User: A phenylalanine on a helix, with acidic residues close by, marks the site on this target, a phage protein from Vibrionaceae. The binder is an antibody Fv.

Target: MSEIIEQIEWLKRQFSSEAKKVRTNARERINYTYYKRVIENTKRKHPNDPLLDGLDVLLFEFYMLAEEYNG

Starting design: VH: EVQLLESGGGLVQPGGSLRLSCAASGFTISDYSMSWVRQAPGKGLEWVSAIFVRGGRTYYADSVKGRFTISRDNSKNTLYLQMNSLRAEDTAVYYCAKRPSGDNLKSFWGQGTLVTVSS VL: DIQMTQSPSSLSASVGDRVTITCRASQSVYIALNWYQQKPGKAPKLLIYAAKFLQSGVPSRFSGSGSGTDFTLTISSLQPEDFATYYCQQPALSQSTFGQGTKVEIK

Structure prediction before any mutation:
């Protein structure tokens, strides 16, 4: 399985966990900067890979979740 | 089928008050952050207000801050906008919207309700 | 607050033309930019989210690009149903901002 696919699957699992945390506990926050850095590092290693679109969708989902819940 | 239905618009004098309602069906409003967006006749879209998914946090455009209050009644699945101290520049069609969130990227808007502030 | 400036404010074009609309943010919004289409008397319709991803059911002639502060909506071959006003939006919960709109007219 390619490194990008493994990274996308790991990020999907992290997104589900983060979403559950912030929906169930008002004091939980999402470290958006961390996930942004992970995604940017992956994109740097694999420029122009068509699978990068999956990372960009996840990054937007992380951004919107964090912006909504972090306050 | 998802629907948002605004009501409560009408003609009001400057300085007056009006409460807009937005009845939701096909989804639960307490599961999402909600917003109001307005559009003056012949003009563009202007964000007005938003309420955080769990309530307690509310946000307002500077142009309405202190005059408008967003709220919701989860038992009626309804979003509200209380508008006080109305001015002529508040004349607009008011839309309620379910904004895209990180785990639900769909956008839903109501049909709008017209508020006219005129002497 | 983040200001969103669209260009042009209006344009006239023929069916089949390639149309390009730009949106500039006063500070970086990264990829958090949406594009809406609005026809007279109707609510806005989301076309593009995250700068470049088409919402379900949106024709492939629409595309978006950009990140940071400069964004572009392109219609590759304008169709009769595309005559409308287009808005960019930065969608932050605490302070969302729309561009002023770009009206696309026939001819």
């Amino acid at each position: 399985m390619s490194e990008i696919i493994e990274q996308i699957e790991w990020l999907k699992r992290q997104f589900s966990s983060e979403a559950k945390k912030v929906r169930t506990n008002a004091r939980e926050r999402i470290n958006y900067t961390y996930y942004k850095r992970v995604i940017e590092n992956t994109k740097r290693k694999h420029p122009n890979d068509p699978l990068l679109d999956g990372l960009d969708v996840l990054l937007f989902e992380f951004y919107m979740l964090a912006e909504e819940y972090n306050g | 089928e998802v629907q948002l239905l605004e009501s409560g618009g009408g003609l009001v004098q400057p300085g007056g008050s009006l409460r807009l309602s937005c009845a939701a069906s096909g989804f639960t409003i307490s599961d999402y952050s909600m917003s109001w967006v307005r559009q003056a006749p012949g003009k563009g879209l202007e964000w007005v207000s938003a309420i955080f998914v769990r309530g307690g946090r509310t946000y307002y455009a500077d142009s309405v801050k202190g005059r408008f209050t967003i709220s919701r009644d989860n038992s009626k699945n309804t979003l509200y906008l209380q508008m006080n101290s109305l001015r002529a520049e508040d004349t607009a069609v008011y839309y309620c919207a379910k904004r895209p969130s990180g785990d639900n990227l769909k956008s839903f808007w109501g049909q709008g309700t017209l508020v006219t502030v005129s002497s | 607050d983040i200001q969103m400036t669209q260009s042009p404010s209006s344009l006239s074009a023929s069916v089949g033309d390639r149309v390009t609309i730009t949106c500039r943010a006063s500070q970086s919004v990264y990829i958090a930019l949406n594009w809406y289409q609005q026809k007279p008397g109707k609510a806005p319709k989301l076309l593009i989210y995250a700068a470049k991803f088409l919402q379900s059911g949106v024709p492939s002639r629409f595309s978006g690009s950009g990140s940071g502060t400069d964004f572009t909506l392109t219609i590759s071959s304008l169709q009769p149903e595309d005559f409308a006003t287009y808005y960019c939006q930065q969608p932050a919960l605490s302070q969302s901002t729309f561009g002023q709109g770009t009206k696309v007219e026939i001819k």

How do the two meet?

Expert: The structures and binding effects are all computed, and only experiments could confirm them. Numbering is sequential along each chain, with H: and L: marking the binder's heavy and light chains and no prefix for the target.

That phenylalanine, F60, lies against L:I31, L:Y49, L:A50 and H:L105. The second heavy-chain loop meets E68 and Y69 near the target's C-terminus. Each step is compared with the template, the best design so far.

User: What do H:D103S and L:K52R do?

Expert: They score below the template. H:D103, in the third heavy loop, rests on F15 and forms a salt bridge with R23, whereas neutral serine only grazes F15. Arginine at L:52 keeps the lysine's bridges to D53 and D56 but loses its packing against D56. The missing R23 bridge is a plausible cost, though either substitution could be responsible.

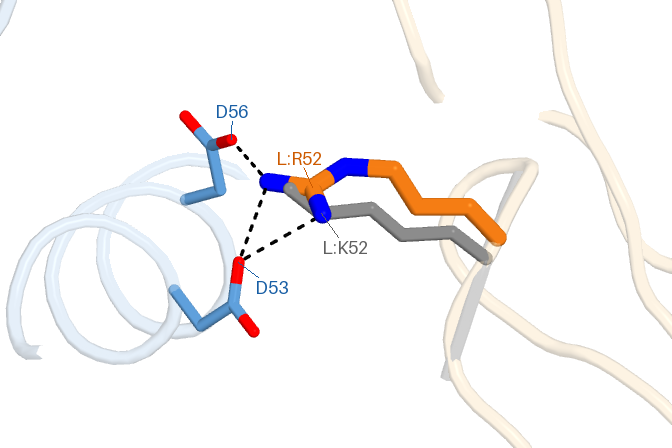
L:K52R beside D53 and D56, with the old side chain gray, the new one orange and target residues blue. Only one of the repeated predictions is pictured each time, with dashes for its possible hydrogen bonds; only those that persist from model to model count as bonds in the text.

User: What about L:A92L and L:L93P, in the third light loop?

Expert: That is a large predicted loss. In the template, L:A92 touches E67, while L:L93 touches E68 and hydrogen-bonds to E67 through its backbone. Proline has no amide hydrogen and may break that bond, but the variant cannot be placed reliably enough to tell.

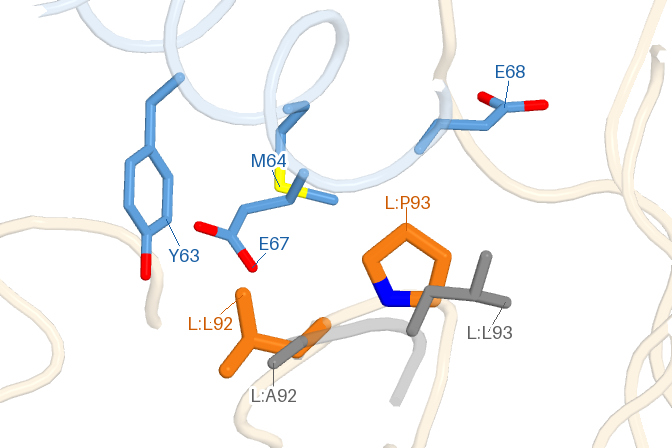
L:A92L and L:L93P near Y63, M64, E67 and E68.

User: And H:R99N with L:A92N?

Expert: The pair is predicted to be harmful. Both original residues meet E67, the arginine through a salt bridge that asparagine cannot form. The variant's binding geometry is uncertain, so its new contacts are unknown.

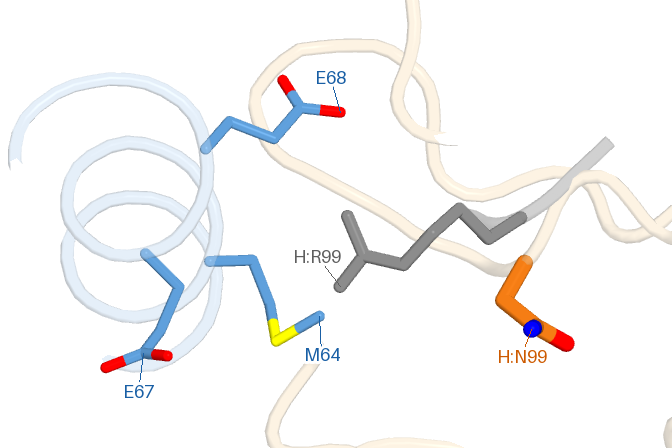
H:R99N with M64, E67 and E68.

User: How do H:S33G and L:A32I fare, in the first loop of each chain?

Expert: They score above the template and are both carried forward. Alanine at L:32 reaches only Y63, while isoleucine lies against both F60 and Y63, probably filling the space by these rings better. Glycine gives up the serine's hydrogen bonds to E68, and H:R99 loses its bridge to E67, but H:F52, H:V53 and H:R54 gain contacts with G71, E68 and N25, respectively. Either substitution could supply the gain.

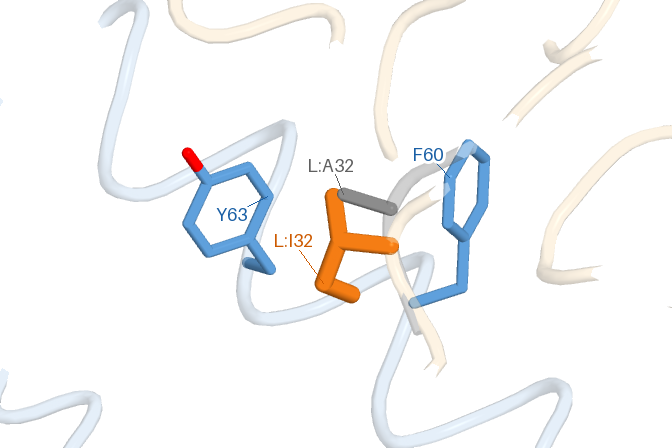
L:A32I beside F60 and Y63.

User: What happens with H:P100I and L:I32R?

Expert: This step is a predicted loss. Arginine keeps Y63 but lets go of F60, and its charge may suit that aromatic surface poorly. At H:100, isoleucine trades the proline's contact with M64 for one with F60. Hydrogen bonds from H:R54 to N25 and H:S101 to E68 also disappear.

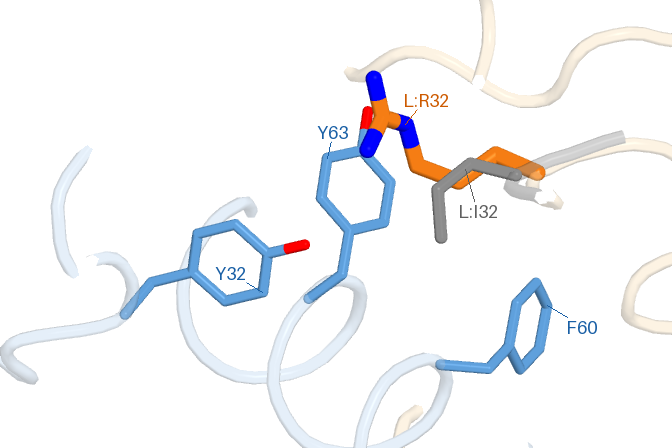
L:I32R with the target's Y32, F60 and Y63.

User: And H:G102F with L:A50L?

Expert: The variant scores below the template. Glycine, in the third heavy loop, only skims the target, while phenylalanine presses on F15, L65 and E68. Leucine meets F60 just as alanine does. However, H:R99 loses M64 and its salt bridge in this template, to E68, so the added bulk may displace neighbours.

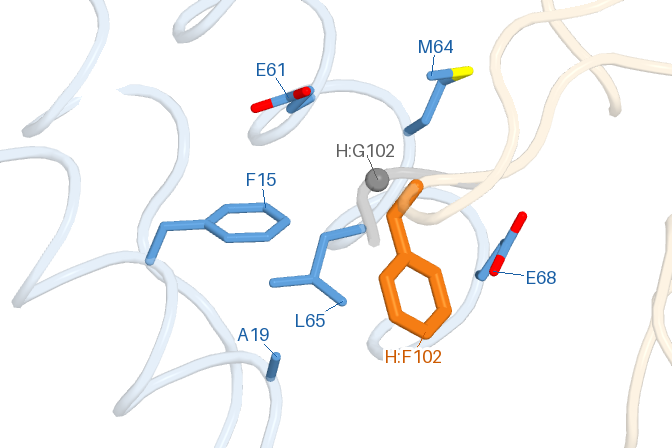
H:G102F among F15, E61, M64, L65 and E68.

User: What comes of H:F52V and L:A50Y?

Expert: They are predicted to be very harmful. H:F52 originally touches G71, and L:A50 sits against F60. Tyrosine might crowd F60, but with no dependable model of the new complex, that remains a guess.

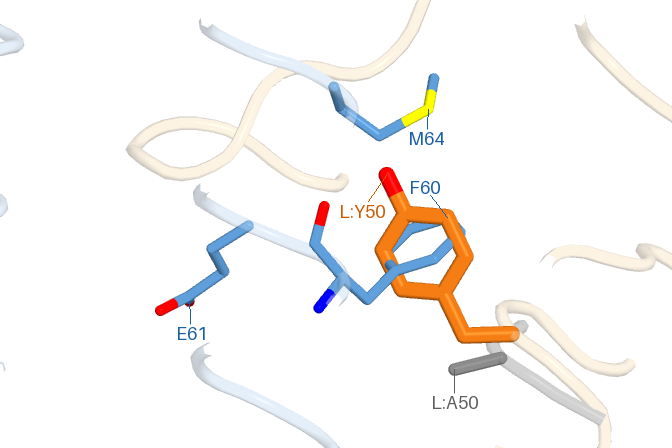
L:A50Y laid onto the template's pose, near F60, E61 and M64.

User: Suppose the substitutions are H:G33A and L:I32A.

Expert: That scores far below the template. Shortening L:32 leaves only faint contact with F60 and Y63, which fits the idea that isoleucine fills useful space. Yet H:33 may share the blame: its new methyl group meets E68, and H:S101 loses its hydrogen bond to that residue.

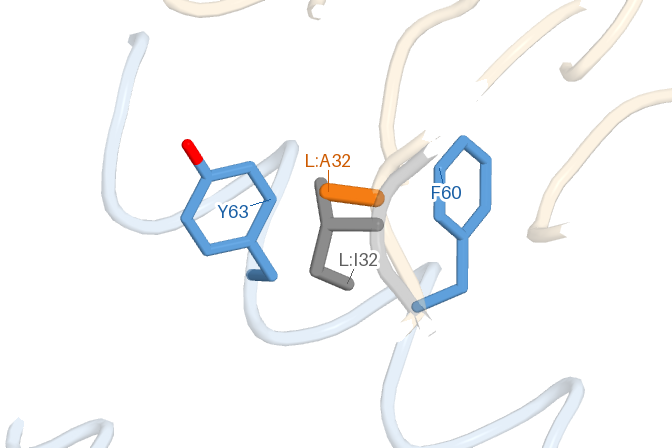
L:I32A next to F60 and Y63.

User: How about H:G102M with the framework substitution L:Y49L?

Expert: The result is a predicted loss. Methionine turns the glycine's glancing contacts with F15 and E61 into packing, and leucine takes the tyrosine's place against F60. Farther away, H:R54 loses its hold on N25. The local contacts offer no clear explanation.

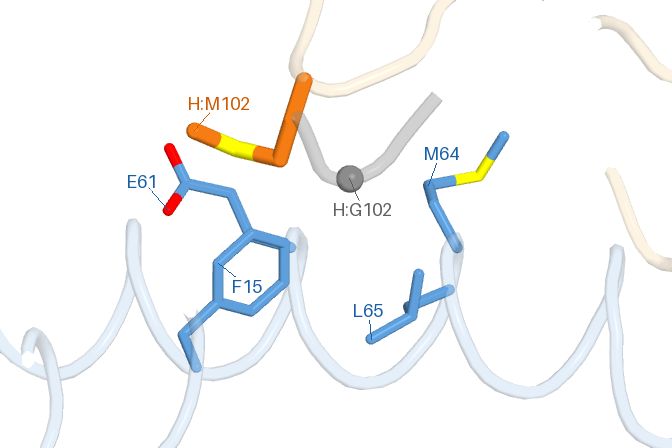
H:G102M among F15, E61, M64 and L65.

User: What do H:F52K and H:R57N do in the second heavy loop?

Expert: They bring a large predicted gain, and both join the template. Where phenylalanine touches G71, lysine lies along E68 and Y69 and hydrogen-bonds to the backbone of N70. A flexible, positive donor plausibly suits this acidic helix end. Asparagine at H:57 drops the arginine's light contacts with N70 and G71. Meanwhile, the backbones of H:V53 and H:R54 gain hydrogen bonds to E68, and H:R54 reaches the E28 backbone, suggesting that the whole loop seats better.

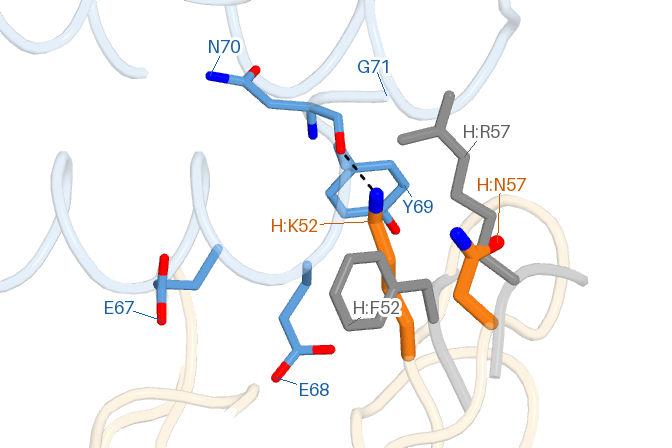
H:F52K and H:R57N beside the stretch from E67 to G71.

User: What follows from H:K52F, L:Y30D and L:A92S together?

Expert: They score below the template. Phenylalanine returns to G71, giving up the lysine's contacts, and H:V53 loses its bond to E68. L:Y30 lies against K36, E40 and L59 and hydrogen-bonds to K43; aspartate exchanges all that for a salt bridge with K36. Serine adds a hydrogen bond to E67, which alanine only brushes. This step alone cannot separate the three effects.

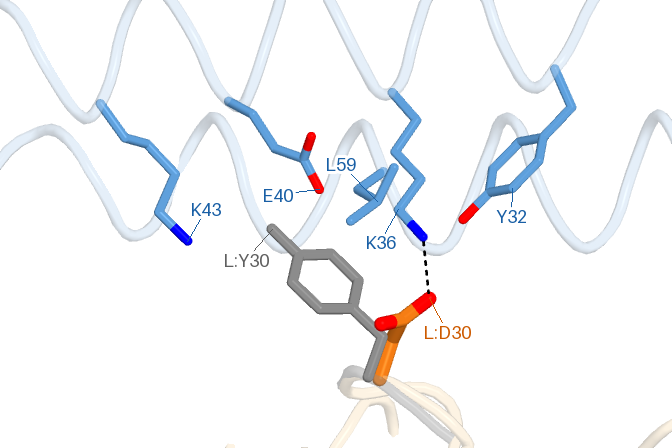
L:Y30D with K36, E40, K43 and L59.

User: And L:Y30D paired with H:D31S?

Expert: This is predicted to be harmful. Aspartate at L:30 again replaces the tyrosine's broad contact with a bridge to K36, and here it sits near E40, which may repel it. H:31 goes from no lasting contact to a light touch on Y69.

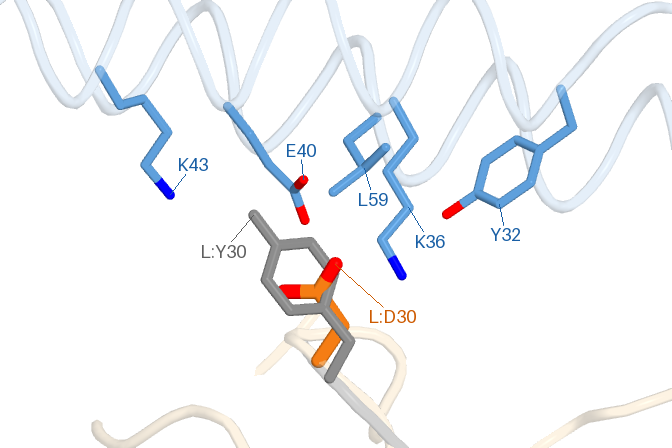
L:Y30D near the target's Y32, K36, E40, K43 and L59.

User: What about H:R54G, H:S101E and L:I31V?

Expert: The predicted loss is large. H:R54 hydrogen-bonds to N25 and the backbones of V22, R27, E28, E68 and Y69, and glycine keeps none of this network. Valine also loosens the isoleucine's packing against D56 and L59. Glutamate at H:101 stays against E68 and gains a bridge to R23, apparently too little to compensate. Losing the arginine seems the likeliest cause.

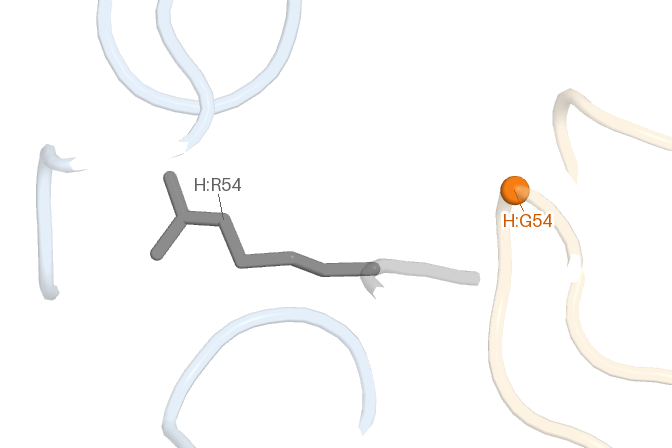
H:R54G, with the old binder laid onto the new pose and no target residue close enough to draw.

User: How do H:G102E, L:I31E and L:Y49H compare?

Expert: They score far below the template. At L:31, packing against D56 and L59 gives way to a bridge with K43 and a negative charge close to D56, a likely repulsion. Neighbouring L:Y30 loses K43 and L59. Histidine keeps the F60 contact, and glutamate at H:102 adds packing against F15 and L65 and a bridge to R23. New salt bridges do not guarantee a better design.

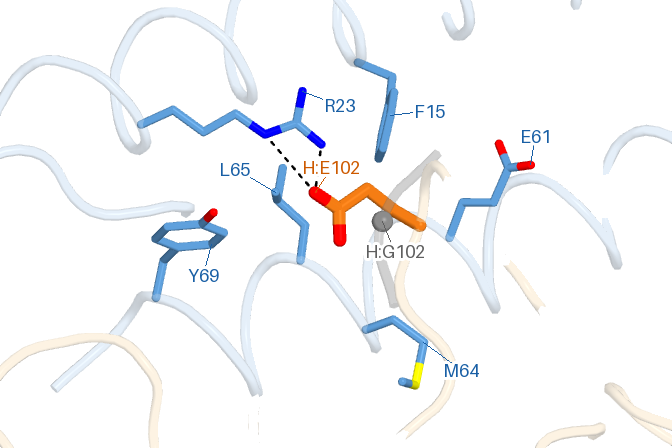
H:G102E among F15, R23, E61, M64 and L65.

User: What is the effect of H:G33Y and H:S101N?

Expert: They are predicted to be strongly harmful. Each new residue meets E68 much as the old one does, so direct contacts explain little. But E68 loses its backbone bond with H:R54 and its bridge with H:R99, suggesting that the larger side chains disturb the fit around it.

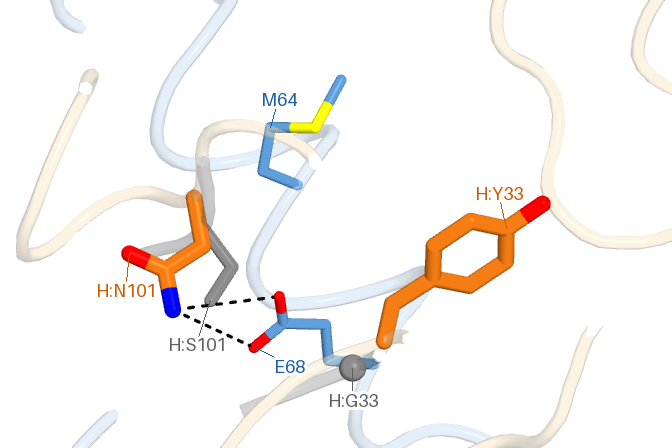
H:G33Y and H:S101N near M64 and E68.

User: And H:G33S, H:K52F and H:G102A?

Expert: Together they give a large predicted loss. Serine, like glycine, hardly reaches E68, while alanine settles against F15, M64 and L65. Phenylalanine touches E68 and G71 but cannot make the lysine's bond to N70. E68 also loses polar contacts with H:V53, H:R54 and H:R99, which may outweigh the added packing.

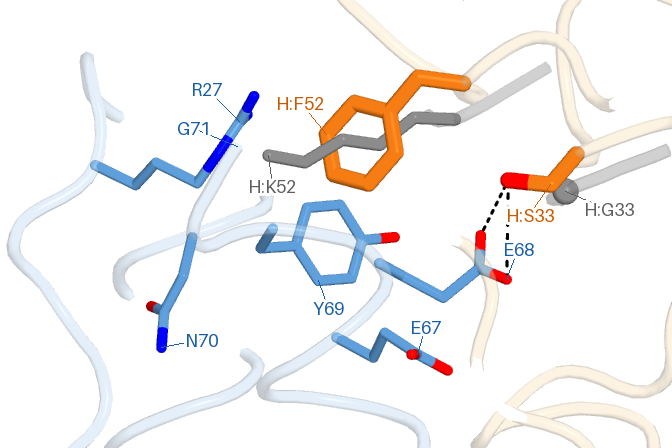
H:K52F and H:G33S with R27 and the stretch from E67 to G71.

User: What happens with H:R99Y, L:Y30D and L:A92S?

Expert: The combination is predicted to be helpful and becomes the template. Tyrosine gives up the arginine's bridge to E68 and makes no stable target contact. L:D30 again trades the tyrosine's contacts for a bridge to K36, near E40, and L:S92 hydrogen-bonds to E67. H:K52 now also reaches E67, and the bond to the E68 backbone shifts from H:R54 to H:V53.

The same light-chain pair accompanies a loss when combined with H:K52F, so keeping H:K52, adding H:Y99, or both makes the difference. Any benefit from H:Y99 is presumably indirect.

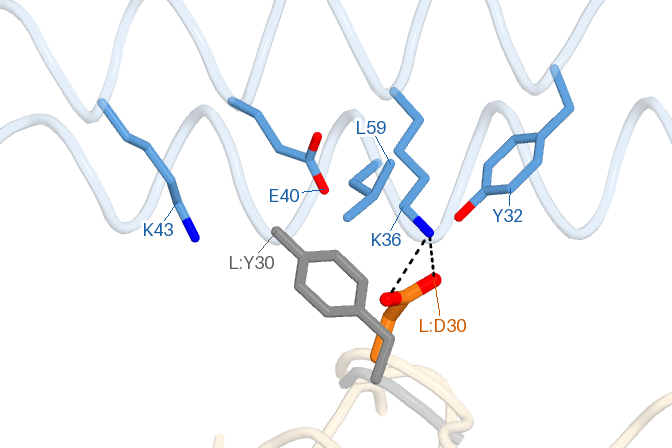
L:Y30D beside K36, E40, K43 and L59.

User: What about H:K52R with L:P91W?

Expert: That step scores far below the template. H:K52 bonds to the backbones of E67 and N70, and L:P91 rests on M64. Arginine keeps the charge but changes the shape, while tryptophan could crowd M64 or reshape its loop. The variant has no trustworthy placement to check either idea.

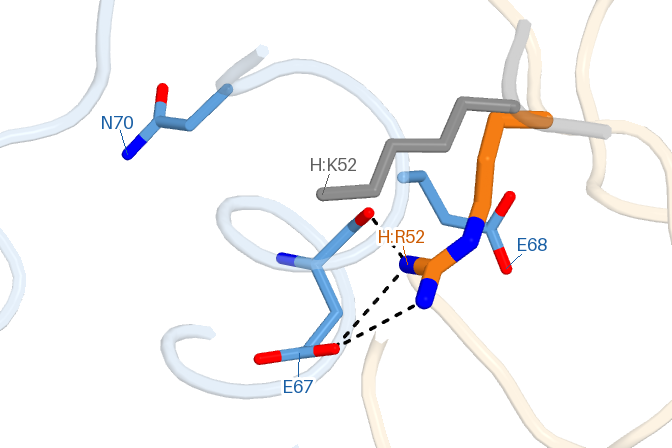
H:K52R near E67, E68 and N70.

User: Which design scores best overall?

Expert: It carries H:S33G, H:F52K, H:R57N, H:R99Y, L:Y30D, L:A32I and L:A92S. It scores far above the start, and its interface is modelled with confidence.

Final design: VH: EVQLLESGGGLVQPGGSLRLSCAASGFTISDYGMSWVRQAPGKGLEWVSAIKVRGGNTYYADSVKGRFTISRDNSKNTLYLQMNSLRAEDTAVYYCAKYPSGDNLKSFWGQGTLVTVSS VL: DIQMTQSPSSLSASVGDRVTITCRASQSVDIILNWYQQKPGKAPKLLIYAAKFLQSGVPSRFSGSGSGTDFTLTISSLQPEDFATYYCQQPSLSQSTFGQGTKVEIK

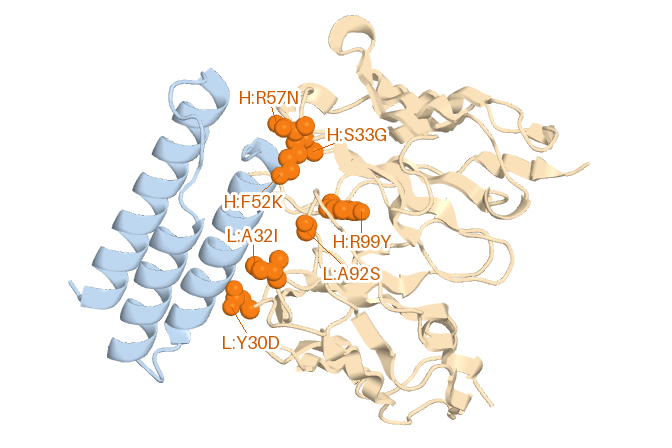
The final complex, with the target pale blue, the binder pale orange and side chains that differ from the start as orange spheres.

User: What does this target want from a binder?

Expert: Substitutions always come in groups here, so individual preferences are inferences. The predictions favor hydrophobic cover over F60 and Y63, with isoleucine at L:32, supported around F60 by L:I31, L:Y49, a small L:A50 and H:L105.

From E67 to N70, they favor hydrogen bonds, supplied by lysine at H:52, serine at L:92 and the backbones of H:G33, H:V53 and L:L93. Arginine at H:54 links this region to the backbones of V22, R27 and E28. Complementary charges complete the interface, with H:D103 at R23 and L:K52 at D53 and D56. L:D30 pairs with K36, but its own value is unclear, and a salt bridge from H:99 appears dispensable.

The predictions disfavor combinations that enlarge the glycines at H:33 or H:102, put charge at L:31 or L:32, add bulk at L:50 or L:91, place proline at L:93, or replace H:K52 or H:R54. Extra contact seems to be a poor trade when it disturbs the hydrogen bonds around E68.